Fitting a minibinder to a SUKH-4 immunity protein

How can a small protein grip a surface crowded with negative charge? The site on this target, a SUKH-4 immunity protein from a Micromonosporaceae toxin-antitoxin system, is rich in aspartate and glutamate, with a few nonpolar side chains among them. Carboxylates are costly to pull out of water, so a binder that covers them must supply polar partners.

The target sequence is: MHAATARKGDMVGVSGPESRFRYEESALSSIRDQPARDFLSQRGLSSGNPLFTPTDARSHTASGRDFIIIGQDGADDVEVFCVDAATGEVVITSLTLDAGVGHVNASPQAFDRCLAEFRRRCPYGDRGTSREDLETISADLGRALVAIDASTFDEDPGYWHNLLHDVAIGDYAAE

The starting binder, 80 residues long, is: MKVLLTKIVKRSERLWILKIYAQDDNGKIYIIMVNEPTEEAIKKAEENAEEIVKKFEEEIERLGGKYVHIKNGKITNPLS

Here is the predicted structure of the unmutated complex.
Amino acid sequence: MHAATARKGDMVGVSGPESRFRYEESALSSIRDQPARDFLSQRGLSSGNPLFTPTDARSHTASGRDFIIIGQDGADDVEVFCVDAATGEVVITSLTLDAGVGHVNASPQAFDRCLAEFRRRCPYGDRGTSREDLETISADLGRALVAIDASTFDEDPGYWHNLLHDVAIGDYAAE
Amino acid sequence: MKVLLTKIVKRSERLWILKIYAQDDNGKIYIIMVNEPTEEAIKKAEENAEEIVKKFEEEIERLGGKYVHIKNGKITNPLS
């Protein structure tokens, strides 16, 4: 899943309708938060976002917490995103490495909105954009993410901090 | 510091990323991301992952963060 989003005309950006991956309701039964269950089964999560590849829900326990795996970090199959069954928190963890559990978002709804905001702003600069301007572009994204979910940067450094760094060094700029 | 595994991700035609998952003597795991412009260069970096980690080990530990970025042979973490 390294495919760049198709471009149109003179503009560089993400195009095309966003596909949704809806989760099987029976696989979400351990998630205590009913709004999170309903969101995941009825609306689902993006299947066209460069940051997230949805997978079928399945249980996982780590660090004394019960999780439902919802997908993986882009095309990278080392780390997975999970929903905490007790709280609805979205976290990132590894299934094979004891790297701990990292906070991502307060809820799957917030996670979806943050993913959408990231995609909406793509691309972040171009080959000629200065480092200073890329840092400004990254900071603007950070403000938008916090506005969606105040917990976005509760872990320092965490998942969204790393993404902002990727933006600031030009990893998501137009070619 | 010991390399546990590596993963290559192609971000664009001129941007390849090697993710190195490495563990220090205290058990802390770092995700070290190396950027290279070509597939040949990133595959070479993957072959040398242990050497890369050894070269930057002290600076990585001083930074203290889980995520480390290396581009053009230097750590480029913000900032600072």

Structures and binding verdicts alike come from computer prediction, and none is measured. Each mutant is compared with its parent, the best design up to that point. Replacements are always in the binder.

Problem 1. Binder strand residue Y21 hydrogen-bonds to target D76 and packs against V78, E79 and L97, while loop residue T76 grazes target H165. What verdict would you give Y to R at position 21 with T to S at position 76?

Solution. Very unfavourable; predicted binding falls sharply, and no reliable pose emerges. Arginine suits acids but may be a poor substitute for a ring against nonpolar residues. Neither replacement is tested alone.

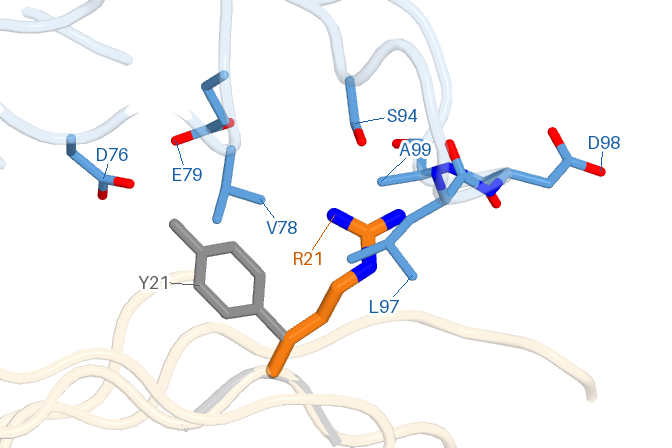
Y to R at position 21, overlaid on the parent's pose near target D76, V78 and L97, with the old side chain gray, the new orange and target residues blue. Dashes in these pictures mark polar contacts in a single prediction; the text goes by what most predictions agree on, which may be fewer bonds.

Problem 2. On the binder's strands, R11 hydrogen-bonds to and rests on target Y172, and H69 bonds to target N162 and leans on H165. Do R to S at position 11 and H to L at position 69 improve binding, or are they a liability?

Solution. They are a severe predicted liability, leaving the pose uncertain. Serine is probably too short to reach, and leucine's side chain cannot hydrogen-bond.

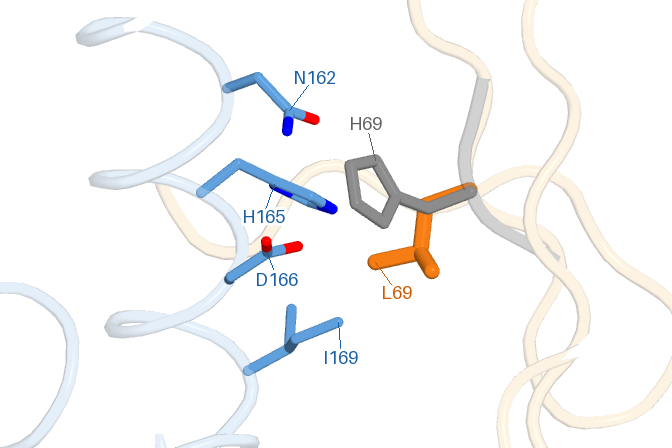
H to L at position 69, overlaid on the parent's pose beside target N162, H165 and D166.

Problem 3. Binder strand residue V9 has no steady partner, and loop residue P78 rests on target H165. Do V to Q at position 9 and P to Q at position 78 leave affinity intact?

Solution. Yes, predicted affinity is about level, and the parent stays. Q9 brushes target A75 and Q78 loses contact, but binder L79 takes over at H165, which may compensate.

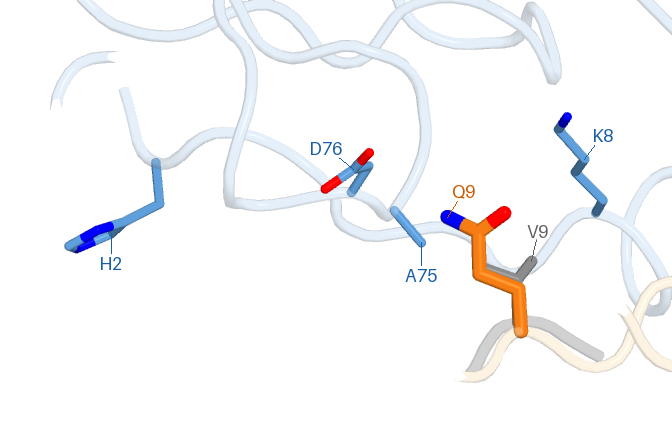
V to Q at position 9, near target A75 and D76.

Problem 4. This mutant has K to E at position 10, L to Y at position 15, H to R at position 69 and N to P at position 77. On the strands, K10 is unengaged, L15 rests on target D171, and H69 meets target N162 and H165, which loop residue N77 also grazes. Is this a gain or a loss?

Solution. Seemingly a loss in predicted binding. Y15 extends its packing to target G170, and R69 keeps the N162 bond and forms a salt bridge with D166. These contacts do not explain the drop, though E10 does add negative charge against an acidic target.

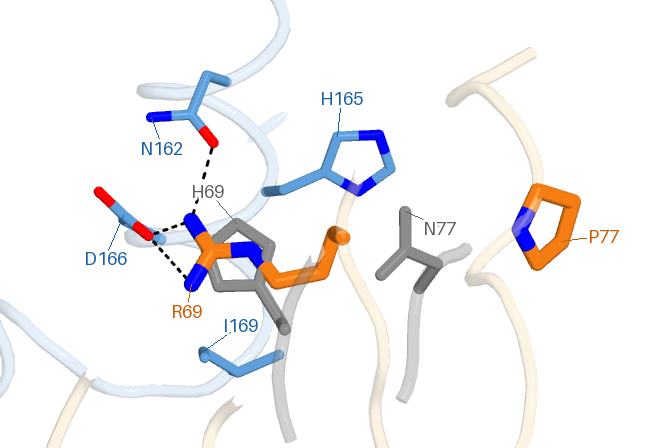
H to R at position 69 and N to P at position 77, near target N162, H165 and D166.

Problem 5. Binder L15 lies against target D171, and Y21 spans target D76, V78, E79 and L97. What verdict would you give L to K at position 15 with Y to K at position 21?

Solution. Strongly unfavourable; predicted binding plunges, with no dependable pose. Extra positive charge apparently cannot make up for the packing these strand residues supply.

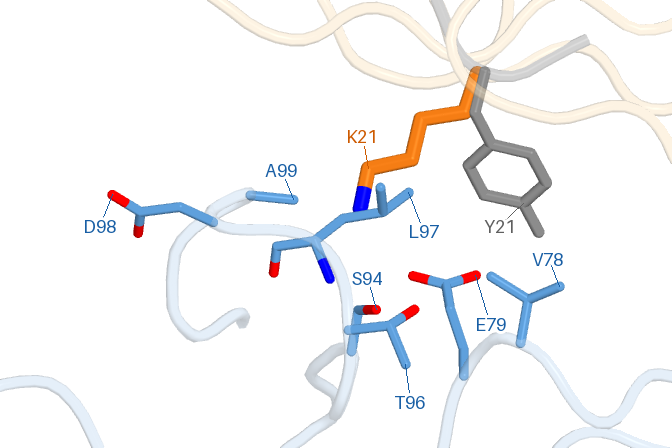
Y to K at position 21, overlaid on the parent's pose near target V78, E79 and L97.

Problem 6. Binder G65, in a loop, only skims target P157. Does G to S at position 65 help binding or hurt it?

Solution. It greatly improves predicted binding, and this mutant becomes the parent. S65 still only skims P157, but binder Y67 now packs against that proline. Serine is less flexible than glycine and may steady the loop leading into Y67's strand.

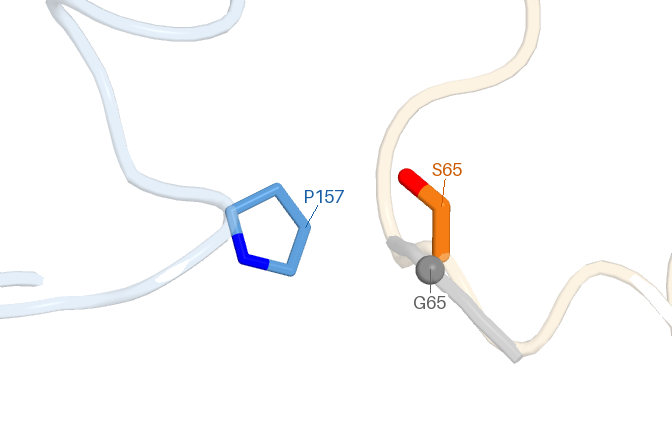
G to S at position 65, beside target P157.

Problem 7. Binder L5, on the first strand, nestles against target V78 and L97. Does L to Y at position 5 preserve affinity?

Solution. No, predicted affinity drops steeply and the pose becomes unreliable. This lone replacement suggests that the nonpolar patch accommodates leucine but not a broad, rigid ring with a polar tip.

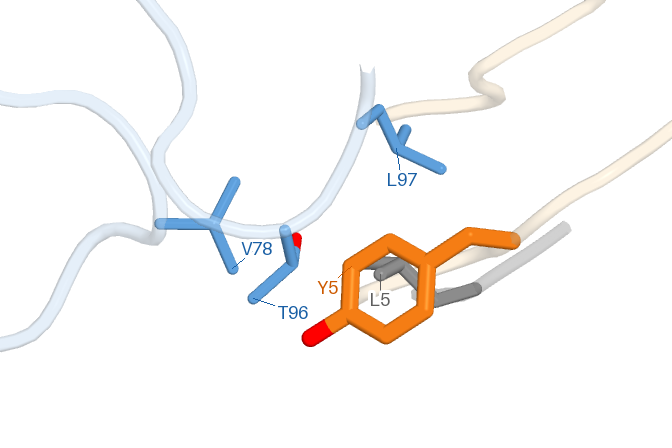
L to Y at position 5, near target V78, T96 and L97.

Problem 8. Binder V9 now brushes target D76, while H69 hydrogen-bonds to target N162 and D166 and packs against H165 and I169. Would you call V to I at position 9 with H to K at position 69 a gain or a loss?

Solution. Seemingly a gain in predicted binding, and both pass into the new parent. The longer I9 packs against D76. K69 keeps the packing and forms salt bridges with target D166 and D171, so its charge plausibly suits this acidic corner. Either replacement could be responsible.

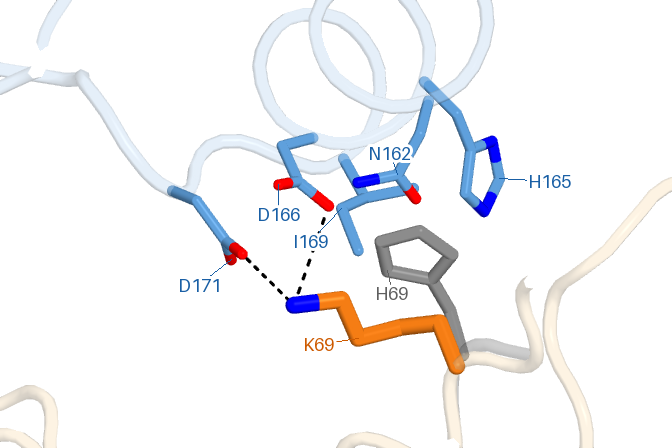
H to K at position 69, among target H165, D166, I169 and D171.

Problem 9. Binder Y21 still bonds to target D76 and covers V78, E79 and L97, and loop residue K66 grazes target A99 and P157. What is your verdict on Y to R at position 21 with K to L at position 66?

Solution. Very unfavourable; predicted binding falls away, as does any trustworthy pose. R21 has now fared badly with different companions, which casts suspicion on the loss of tyrosine.

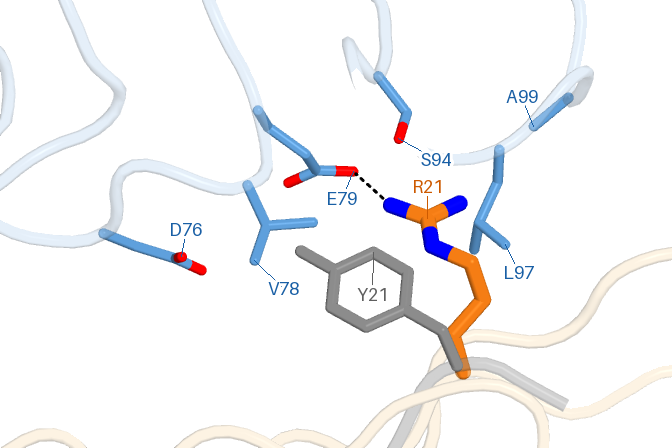
Y to R at position 21, near target D76, V78, E79 and L97.

Problem 10. On the binder's first strand, I9 packs against target D76 and R11 bonds to target Y172. Are I to P at position 9 and R to F at position 11 an improvement or a liability?

Solution. They are a heavy predicted liability, with no convincing pose. Proline lacks a backbone NH and may disrupt the strand, while phenylalanine cannot make arginine's hydrogen bond.

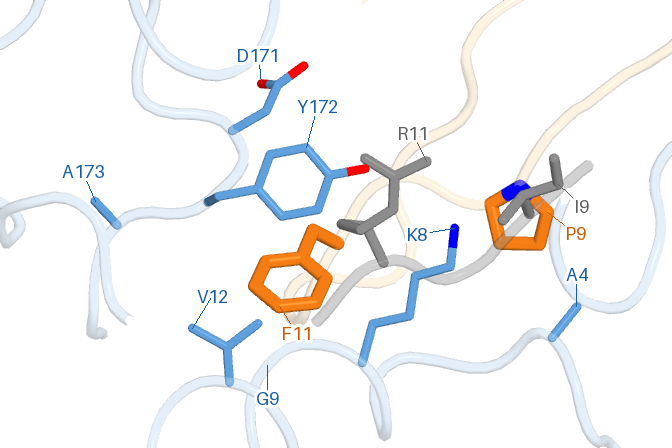
I to P at position 9 and R to F at position 11, with target D171 and Y172 among the residues drawn.

Problem 11. On the first strand, L5 packs against target V78 and L97, and R11 bonds to and rests on target Y172. In loops, K66 grazes target A99 and P157, and K71 bonds to the backbone of target I169. Does affinity survive L to M at position 5, R to K at position 11, K to Q at position 66 and K to V at position 71?

Solution. No, predicted affinity drops. M5 keeps its packing and Q66 bonds to the A99 backbone, but K11 retains only the hydrogen bond and V71 merely brushes I169. Binder K19 also loses target D73, and Y21 loses D76 and E79. These scattered losses probably add up.

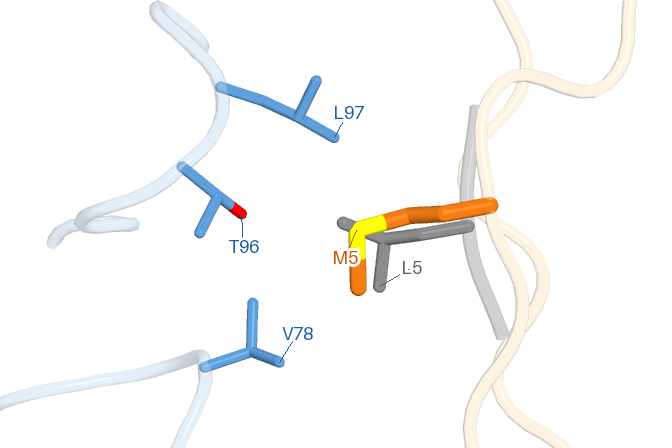
L to M at position 5, against target V78, T96 and L97.

Problem 12. Binder Y21 holds target D76, V78, E79 and L97, and Y67, on the fourth strand, packs against target G158, Y159 and N162. Do Y to L at position 21 and Y to R at position 67 make a gain or a loss?

Solution. Seemingly a large loss in predicted binding. R67 forms salt bridges with target D73 and E79, but L21 only grazes target S94, and binder L5 slips off L97. New charge pairs appear unable to repay the lost aromatic packing.

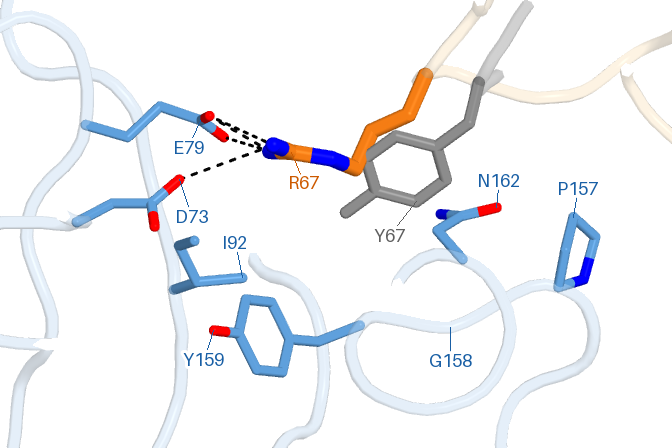
Y to R at position 67, near target D73, E79 and N162.

Problem 13. Strand residue K7 pairs with target D77, and I29, also on a strand, packs against target D98 and A99. K66 grazes target A99 and P157, and Y67 covers target G158, Y159 and N162. How would you judge K to P at position 7, I to T at position 29, K to E at position 66 and Y to F at position 67?

Solution. Very unfavourable; predicted binding drops far, and the pose is unresolved. Proline removes the salt bridge and may distort the strand, and glutamate may be repelled by the target's acids. The blame cannot be divided.

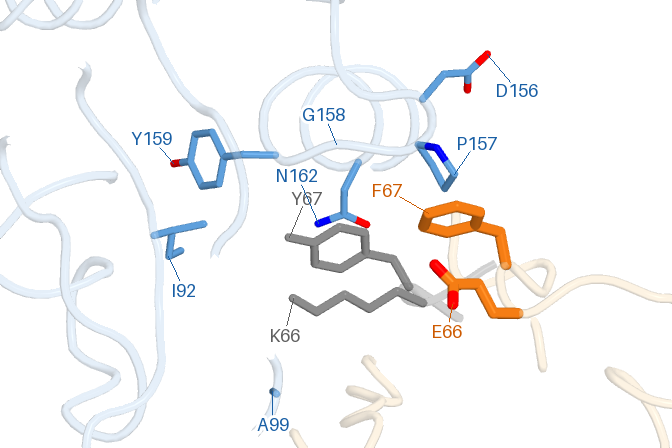
K to E at position 66 and Y to F at position 67, overlaid on the parent's pose near target P157, G158 and N162.

Problem 14. Binder M33, on the third strand, just reaches target N162, and helix residue L63 has no steady partner. Do M to Q at position 33 and L to I at position 63 improve binding or set it back?

Solution. They improve predicted binding, and the parent takes on both. Q33 hydrogen-bonds to target D166 and D171, while I63 stays out of contact. An amide serving those carboxylates is the likelier cause, though it is not tested alone.

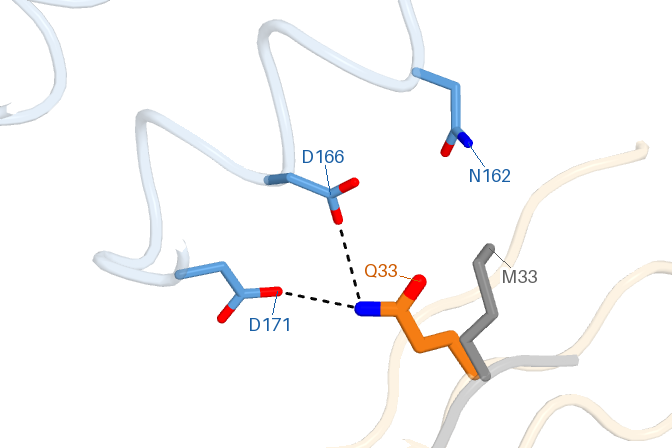
M to Q at position 33, beside target N162, D166 and D171.

Problem 15. Binder loop residues K74 and S80 make no lasting contact with the target. Do K to E at position 74 and S to N at position 80 leave affinity intact?

Solution. No, predicted affinity declines. Neither new residue makes steady contact, yet binder S12 and E13 lose their bonds to target E175, and Q33 loses D171. The charge reversal may act at a distance.

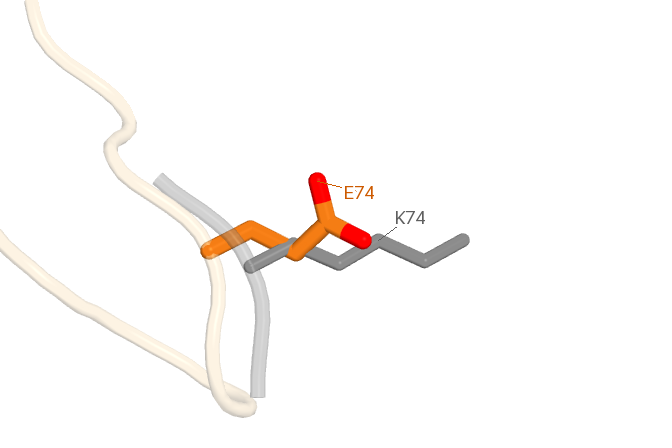
K to E at position 74, with no target residue close enough to draw.

Problem 16. Binder Y67 packs against target P157, G158 and N162, while Q23 in a strand, I42 in the helix and S80 at the tail are unengaged. Is it a gain or a loss to make Q to K at position 23, I to V at position 42, Y to F at position 67 and S to N at position 80?

Solution. Seemingly a gain in predicted binding, and all pass into the parent. F67 keeps the same packing, so the hydroxyl looks dispensable. N80 brushes target H165, and binder T76 now bonds to target R131 and packs against I169, which may help. F67 and N80 each appeared in a weaker mutant, so a group's verdict need not apply to every member.

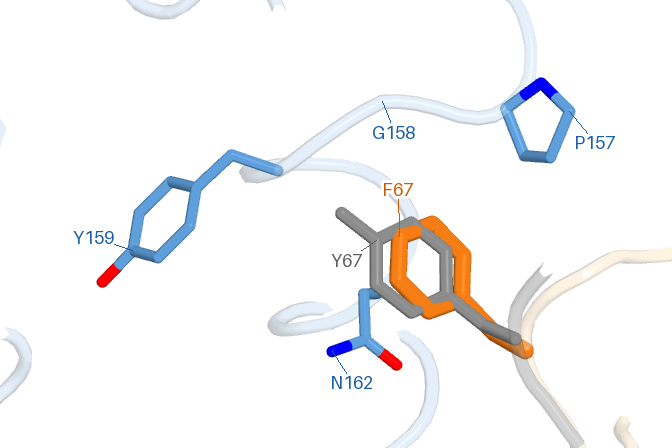
Y to F at position 67, against target P157, G158 and N162.

Problem 17. Binder helix residue K43 has no steady partner, while K69 bonds to target N162, pairs with D166 and packs against I169. What verdict would you give K to E at position 43 with K to R at position 69?

Solution. Very unfavourable; predicted binding falls a long way. R69 keeps the salt bridge but loses the N162 bond, while binder Q33 loses target D171 and T76 loses R131. The bulkier arginine may unsettle its neighbours, or the added negative charge may be responsible.

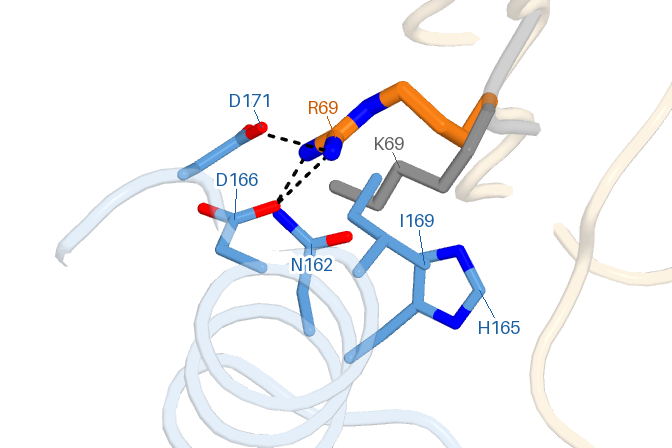
K to R at position 69, among target N162, D166, I169 and D171.

The best design is the mutant from Problem 16, predicted to bind far better than the start and in a confident pose. It carries I9, K23, Q33, V42, I63, S65, F67, K69 and N80.

Its sequence is: MKVLLTKIIKRSERLWILKIYAKDDNGKIYIIQVNEPTEEAVKKAEENAEEIVKKFEEEIERIGSKFVKIKNGKITNPLN

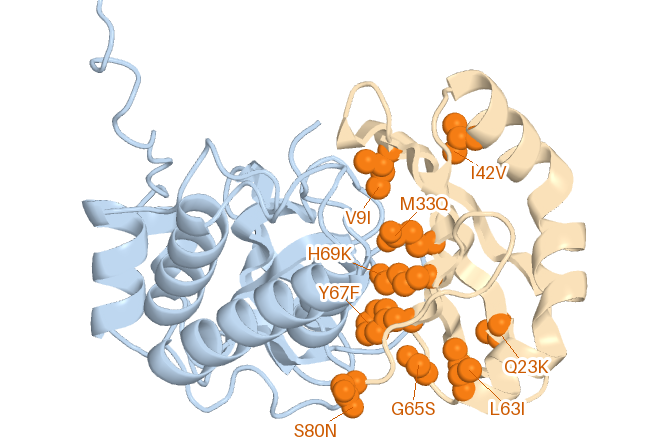
The final complex, with the target pale blue, the binder pale orange and the side chains that differ from the start as orange spheres.

What does this target want? The predictions favor close packing on target V78 and L97, supplied by leucine at binder position 5 and tyrosine at 21, whose hydroxyl can also serve D76. They favor an aromatic ring at 67 against target P157, G158 and N162, with serine at 65 just before it.

Around that packing, they favor polar partners: binder K7 for target D77, K19 for D73 and D76, Q33 for D166 and D171, and K69 for D166 and N162. Binder R11 at target Y172 and K71 at the I169 backbone also look worth keeping.

The predictions disfavor tyrosine at position 5. With less certainty, since these replacements come in groups, they also disfavor giving up Y21, putting proline in the first strand, using arginine at 69, and turning lysine into glutamate, even away from the interface.